Antibody Fv design against RaiA

The target was the ribosome-associated translation inhibitor RaiA from a Deltaproteobacteria bacterium. Its site was a mostly helical surface, rich in arginine, with several acidic residues.

Target sequence: MRHQDLETEAHHQLRRIVRTVDKKIQLQVQDGPSPQDPLLTLQLVQGTQQATMEVSVEEIRRAVENARDRARLRERVKRTHERLWFPTKPAPFFSTKAIRPGSESFAHFRPSGGRR

Starting Fv: VH: EVKLVESGGGLVQPGGSLRLSCATSGFTFSDYDMAWVRQPPGKALEWLAFIDSPSRGSTTDYSASVKGRFTISRDNSQSILYLQMNTLRAEDSATYYCARGAKGSNPFDYWGQGTLVTVSA VL: QVLMTQTPLSLPVSLGDQASISCRSSQSLTLSKSLTMLEWYLQKPGQSPKLLIYKASNRASGVPDRFSGSGSGTDFTLKISRVEAEDLGVYYCFQTFALPVTFGGGTKLEIK

All structures and binding outcomes described here were computed, not measured. Numbering is sequential along each chain, and residues without a chain label belong to the target.

In the starting model, heavy-chain D33, D52 and D61 formed salt bridges with target R68, while heavy-chain F50 and light-chain L99 packed against it. The light chain also met V64, E65 and R70.

1. Heavy-chain N106D, in CDR-H3, left predicted binding essentially unchanged. A hydrogen bond to target N66 gave way to a salt bridge with R68, apparently an even trade. The starting design remained the running best.

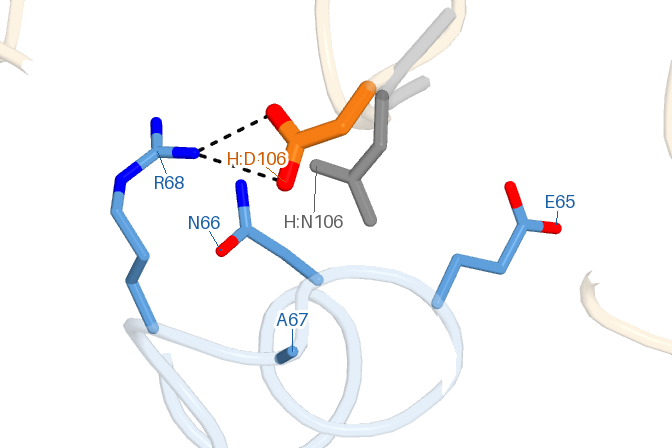
Heavy-chain N106D with target E65, N66, A67 and R68, showing the old side chain in gray, the new in orange and target residues in blue. Throughout, dashed lines are the polar contacts of just the one model drawn; the description keeps to bonds found in a majority of the models.

2. Light-chain T96S, in CDR-L3, came out ahead in the prediction and was carried forward. Threonine had grazed target E65, A67 and R70; serine, a methyl group smaller, grazed only the last two. Light-chain L31 gained packing against R16, so the loops may have settled differently.

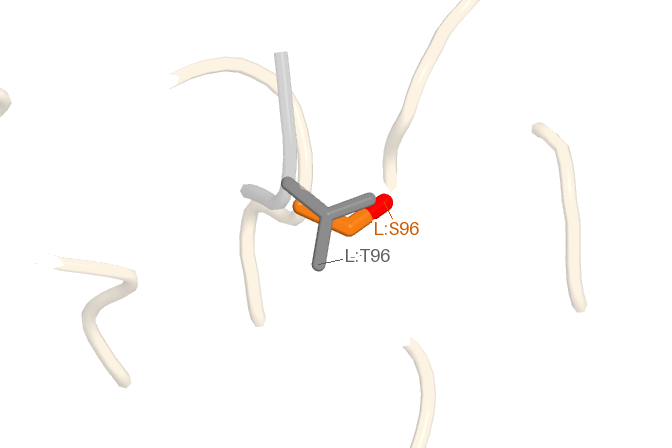
Light-chain T96S, with no target residue near enough to draw.

3. Heavy-chain S53K, in CDR-H2, made the modelled interaction much weaker and was dropped. Neither side chain made a lasting target contact. Light-chain L31 lost a backbone hydrogen bond to Q13, but two like-charge approaches also disappeared, so the contacts did not explain so large a loss.

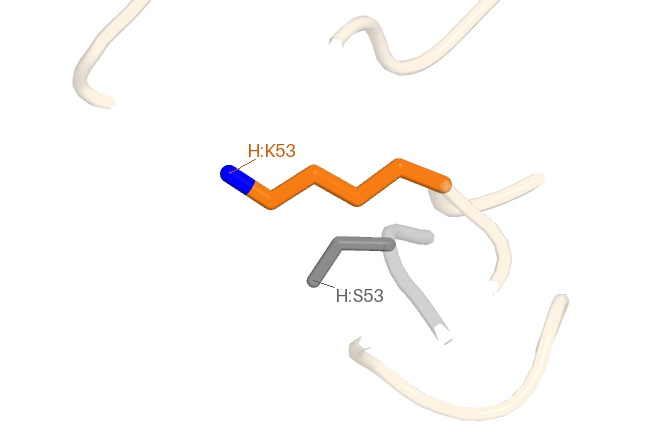
Heavy-chain S53K, with no target residue within drawing range.

4. Heavy-chain N106D, now on the running best from step 2, was predicted to be harmless but no better, and was not kept. Asparagine had rested against target N66 and hydrogen-bonded to R68. Aspartate instead bonded to the A67 backbone and formed a salt bridge with R68.

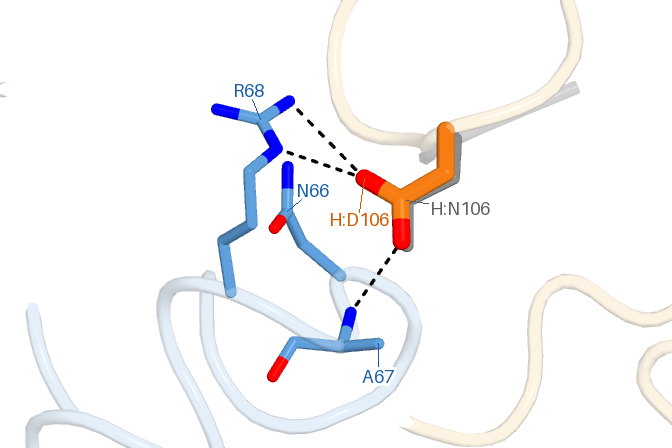
Heavy-chain N106D beside target N66, A67 and R68.

5. Light-chain L35Y, in CDR-L1, was inferior by the score and was set aside. The ring met the same target residues as leucine: E9, V64 and E65. Some packing appeared nearby, but light-chain L31 lost its Q13 and R16 contacts, suggesting that the extra bulk shifted the loop.

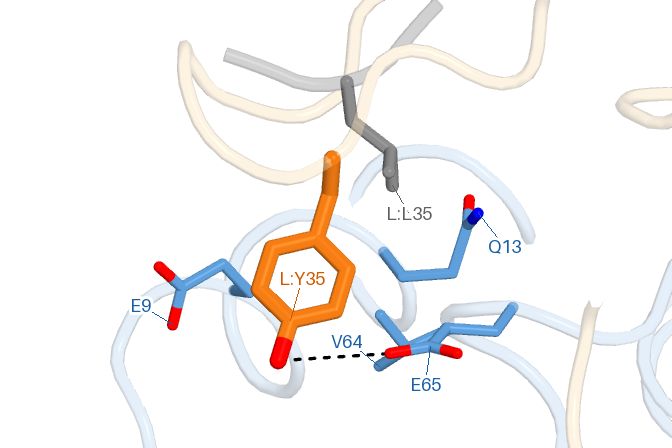
Light-chain L35Y among target E9, Q13, V64 and E65.

6. Heavy-chain N106D and P107Y with light-chain V101L improved predicted binding, and all three entered the running best. The aspartate packed against target N66 and A67, hydrogen-bonded to the A67 and R68 backbone, and paired with the R68 charge. Neighbouring heavy-chain S105 gained hydrogen bonds to E65 and R68. The other two positions, in CDR-H3 and CDR-L3, had no stable target contact before or after. Since the aspartate alone had been neutral, one or both probably helped indirectly, perhaps by positioning CDR-H3.

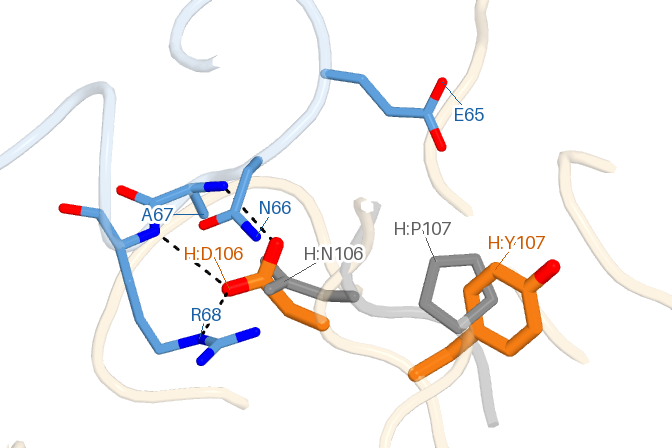
Heavy-chain N106D and P107Y with target E65, N66, A67 and R68.

7. Heavy-chain F50H with light-chain S32G and S96A came out far behind in the prediction and was discarded. The CDR-H2 histidine still lay against target R68, and the CDR-L3 alanine only brushed the surface. Glycine in CDR-L1 gave up serine's hydrogen bond and packing with E9, while heavy-chain D33 and S105 each lost an R68 contact. No single mutation could be blamed.

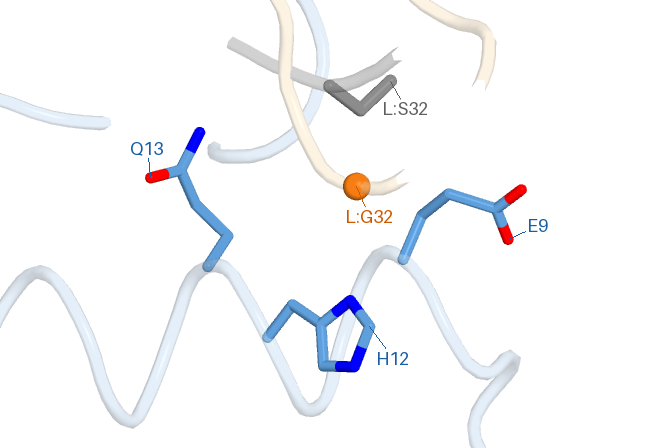
Light-chain S32G near target E9, H12 and Q13.

8. Heavy-chain D33W and D52W with light-chain L31K sharply reduced predicted binding and were not retained. The variant could not be placed reliably, so its contacts were unknown. The CDR-H1 and CDR-H2 aspartates had both paired with target R68, and the latter with R72 too. Losing those charges, or putting lysine near R16 and R70, could plausibly have hurt.

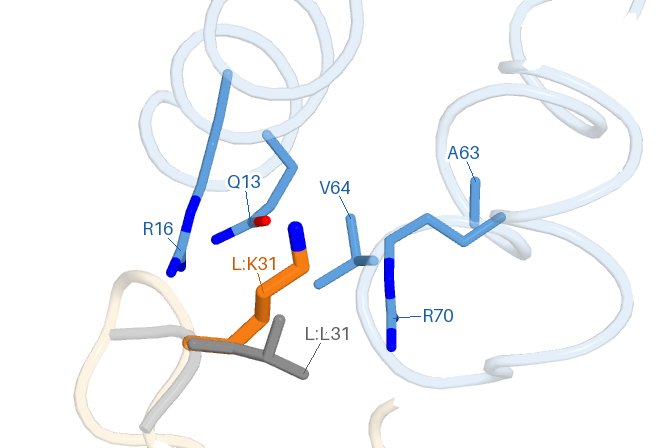
Light-chain L31K, with the variant laid onto the earlier design's pose, near target Q13, R16, V64 and R70.

9. With heavy-chain D106E, the modelled interaction became much weaker, and aspartate stayed. Glutamate kept the salt bridge and the bonds to the target backbone. However, heavy-chain D33 and S105 each lost an R68 contact, and light-chain K55 lost packing against E65. One extra methylene apparently disturbed the surrounding fit.

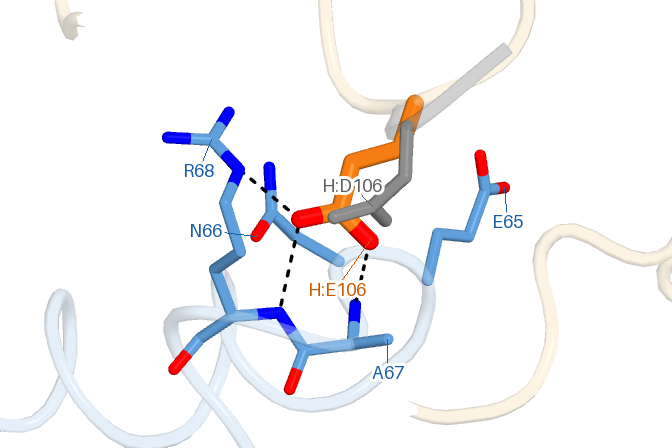
Heavy-chain D106E against target E65, N66, A67 and R68.

10. Light-chain A98T, in CDR-L3, was about level by the score, leaving the running best in place. Both residues only skimmed target A67 and R70, so the added hydroxyl and methyl seemingly found little to do.

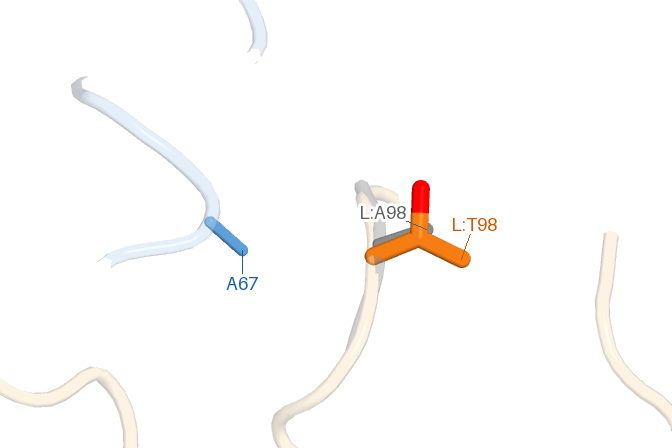
Light-chain A98T beside target A67.

11. Heavy-chain F50Q with light-chain L31Y and L99Y was predicted to be very harmful and was rejected. No trustworthy pose emerged. The mutations replaced both hydrophobic residues lying against target R68 and the leucine against R70, which may have spoiled the packing around these arginines.

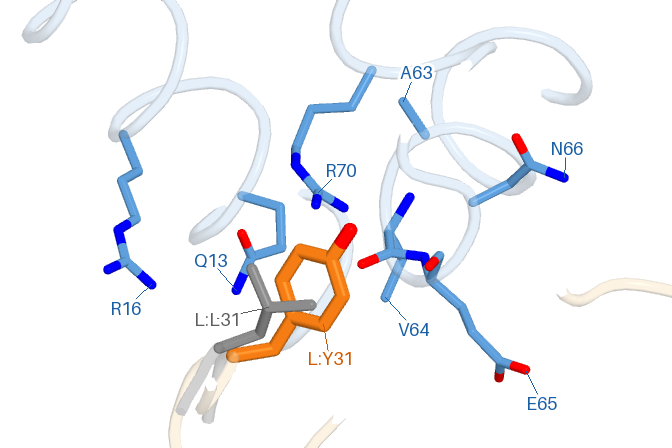
Light-chain L31Y, with the variant laid onto the earlier design's pose, near target Q13, R16, V64 and R70.

12. Heavy-chain F50E and T59W with light-chain L31Y proved far inferior by the score and went no further. In CDR-H2, glutamate added a salt bridge to target R68, and tryptophan kept the packing against R72. Tyrosine hydrogen-bonded to R70 but lacked leucine's backbone bond to R16. Heavy-chain D33, S105 and D106 each lost a contact with A67 or R68, so the new polar contacts may have cost a better existing arrangement.

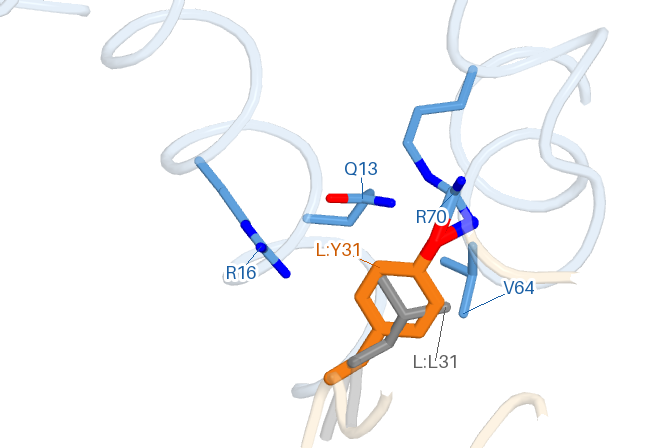
Light-chain L31Y, with the old binder laid onto the new pose, among target Q13, R16, V64 and R70.

13. Light-chain L99Y alone, in CDR-L3, greatly reduced predicted binding, and leucine stayed. Tyrosine added packing against target A67 and a hydrogen bond to R68. Yet heavy-chain S105 lost its R68 bond, and light-chain M37 and K55 lost packing against E65. The larger ring probably displaced these contacts.

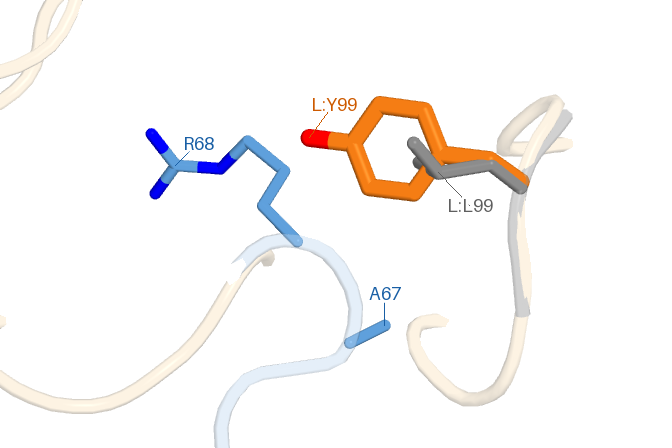
Light-chain L99Y next to target A67 and R68.

14. Heavy-chain T59P with light-chain T30V and L31G fell behind in the prediction and was not adopted. Proline still rested against target R72. Both CDR-L1 positions lost their backbone bonds to R16, the leucine's packing against R70 vanished, and light-chain S32 lost its E9 hydrogen bond. A looser CDR-L1 was a plausible cause, though the mutations were not separated.

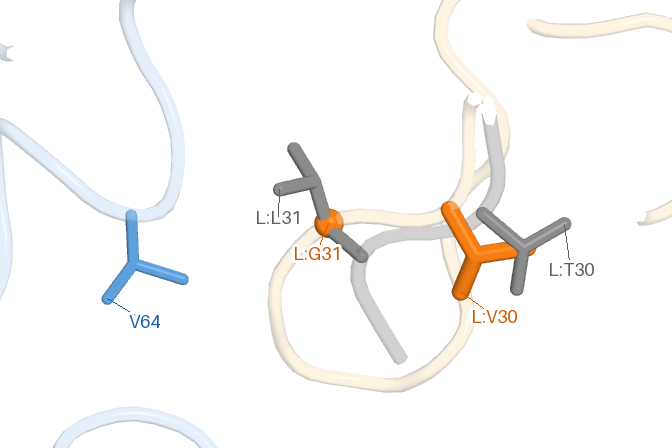
Light-chain L31G and T30V, with the old binder laid onto the new pose, near target V64.

15. Heavy-chain T59E and G104I with light-chain K55T left the modelled interaction much weaker, and none was kept. Glutamate gained a salt bridge to target R72, and the CDR-H3 isoleucine engaged E65 and N66. However, the CDR-L2 lysine's salt bridge and packing with E65 disappeared, as did the bond from heavy-chain S105 to R68. These losses may have outweighed the gains.

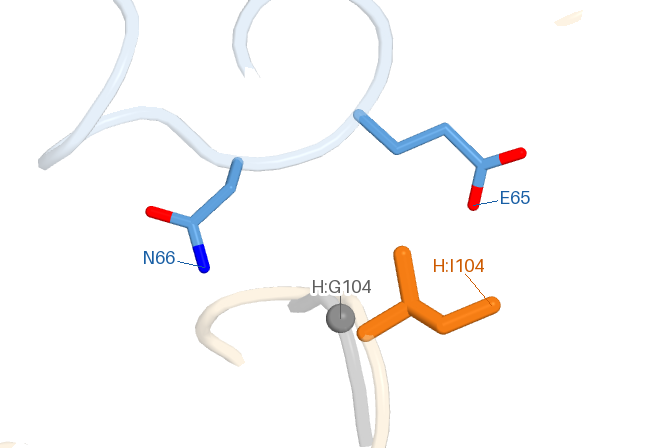
Heavy-chain G104I beside target E65 and N66.

16. Heavy-chain D106M was predicted to be harmful, and the running best stood. Methionine packed along target N66 to R68 but could not replace the carboxylate's hydrogen bonds or salt bridge. R68 lost contacts with heavy-chain D33 and F50 and gained others with heavy-chain T59 and D61, suggesting that the longer side chain pushed it aside.

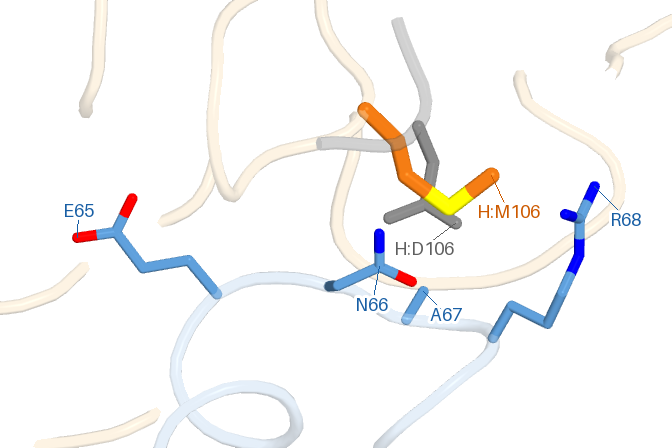
Heavy-chain D106M with target E65, N66, A67 and R68.

The overall best was the design from step 6, carrying heavy-chain N106D and P107Y and light-chain T96S and V101L. It came out far ahead of the start in the prediction, with a confidently modelled interface.

Final Fv: VH: EVKLVESGGGLVQPGGSLRLSCATSGFTFSDYDMAWVRQPPGKALEWLAFIDSPSRGSTTDYSASVKGRFTISRDNSQSILYLQMNTLRAEDSATYYCARGAKGSDYFDYWGQGTLVTVSA VL: QVLMTQTPLSLPVSLGDQASISCRSSQSLTLSKSLTMLEWYLQKPGQSPKLLIYKASNRASGVPDRFSGSGSGTDFTLKISRVEAEDLGVYYCFQSFALPLTFGGGTKLEIK

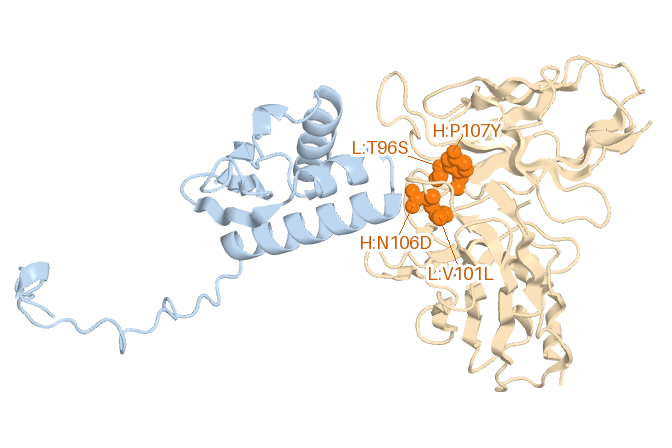
The whole final complex, with the target pale blue, the binder pale orange and side chains that differ from the start as orange spheres.

The predictions favored surrounding target R68 with short acidic side chains at heavy-chain 33, 52 and 106, plus hydrophobic packing from heavy-chain F50 and light-chain L99. Heavy-chain D52 and D61 paired with R72. Aspartate at heavy-chain 106 beat the longer glutamate and methionine, but surpassed asparagine only alongside heavy-chain Y107 and light-chain L101. The favored design also kept light-chain K55 paired with E65, light-chain L31 and L35 against R70 and V64, and CDR-L1 hydrogen bonds to E9 and R16.

The predictions disfavored tyrosine at light-chain 35 or 99, lysine at heavy-chain 53, and combinations that stripped CDR-L1 contacts or existing salt bridges. An extra polar contact was not enough when established ones were lost, notably the backbone hydrogen bond between heavy-chain S105 and target R68.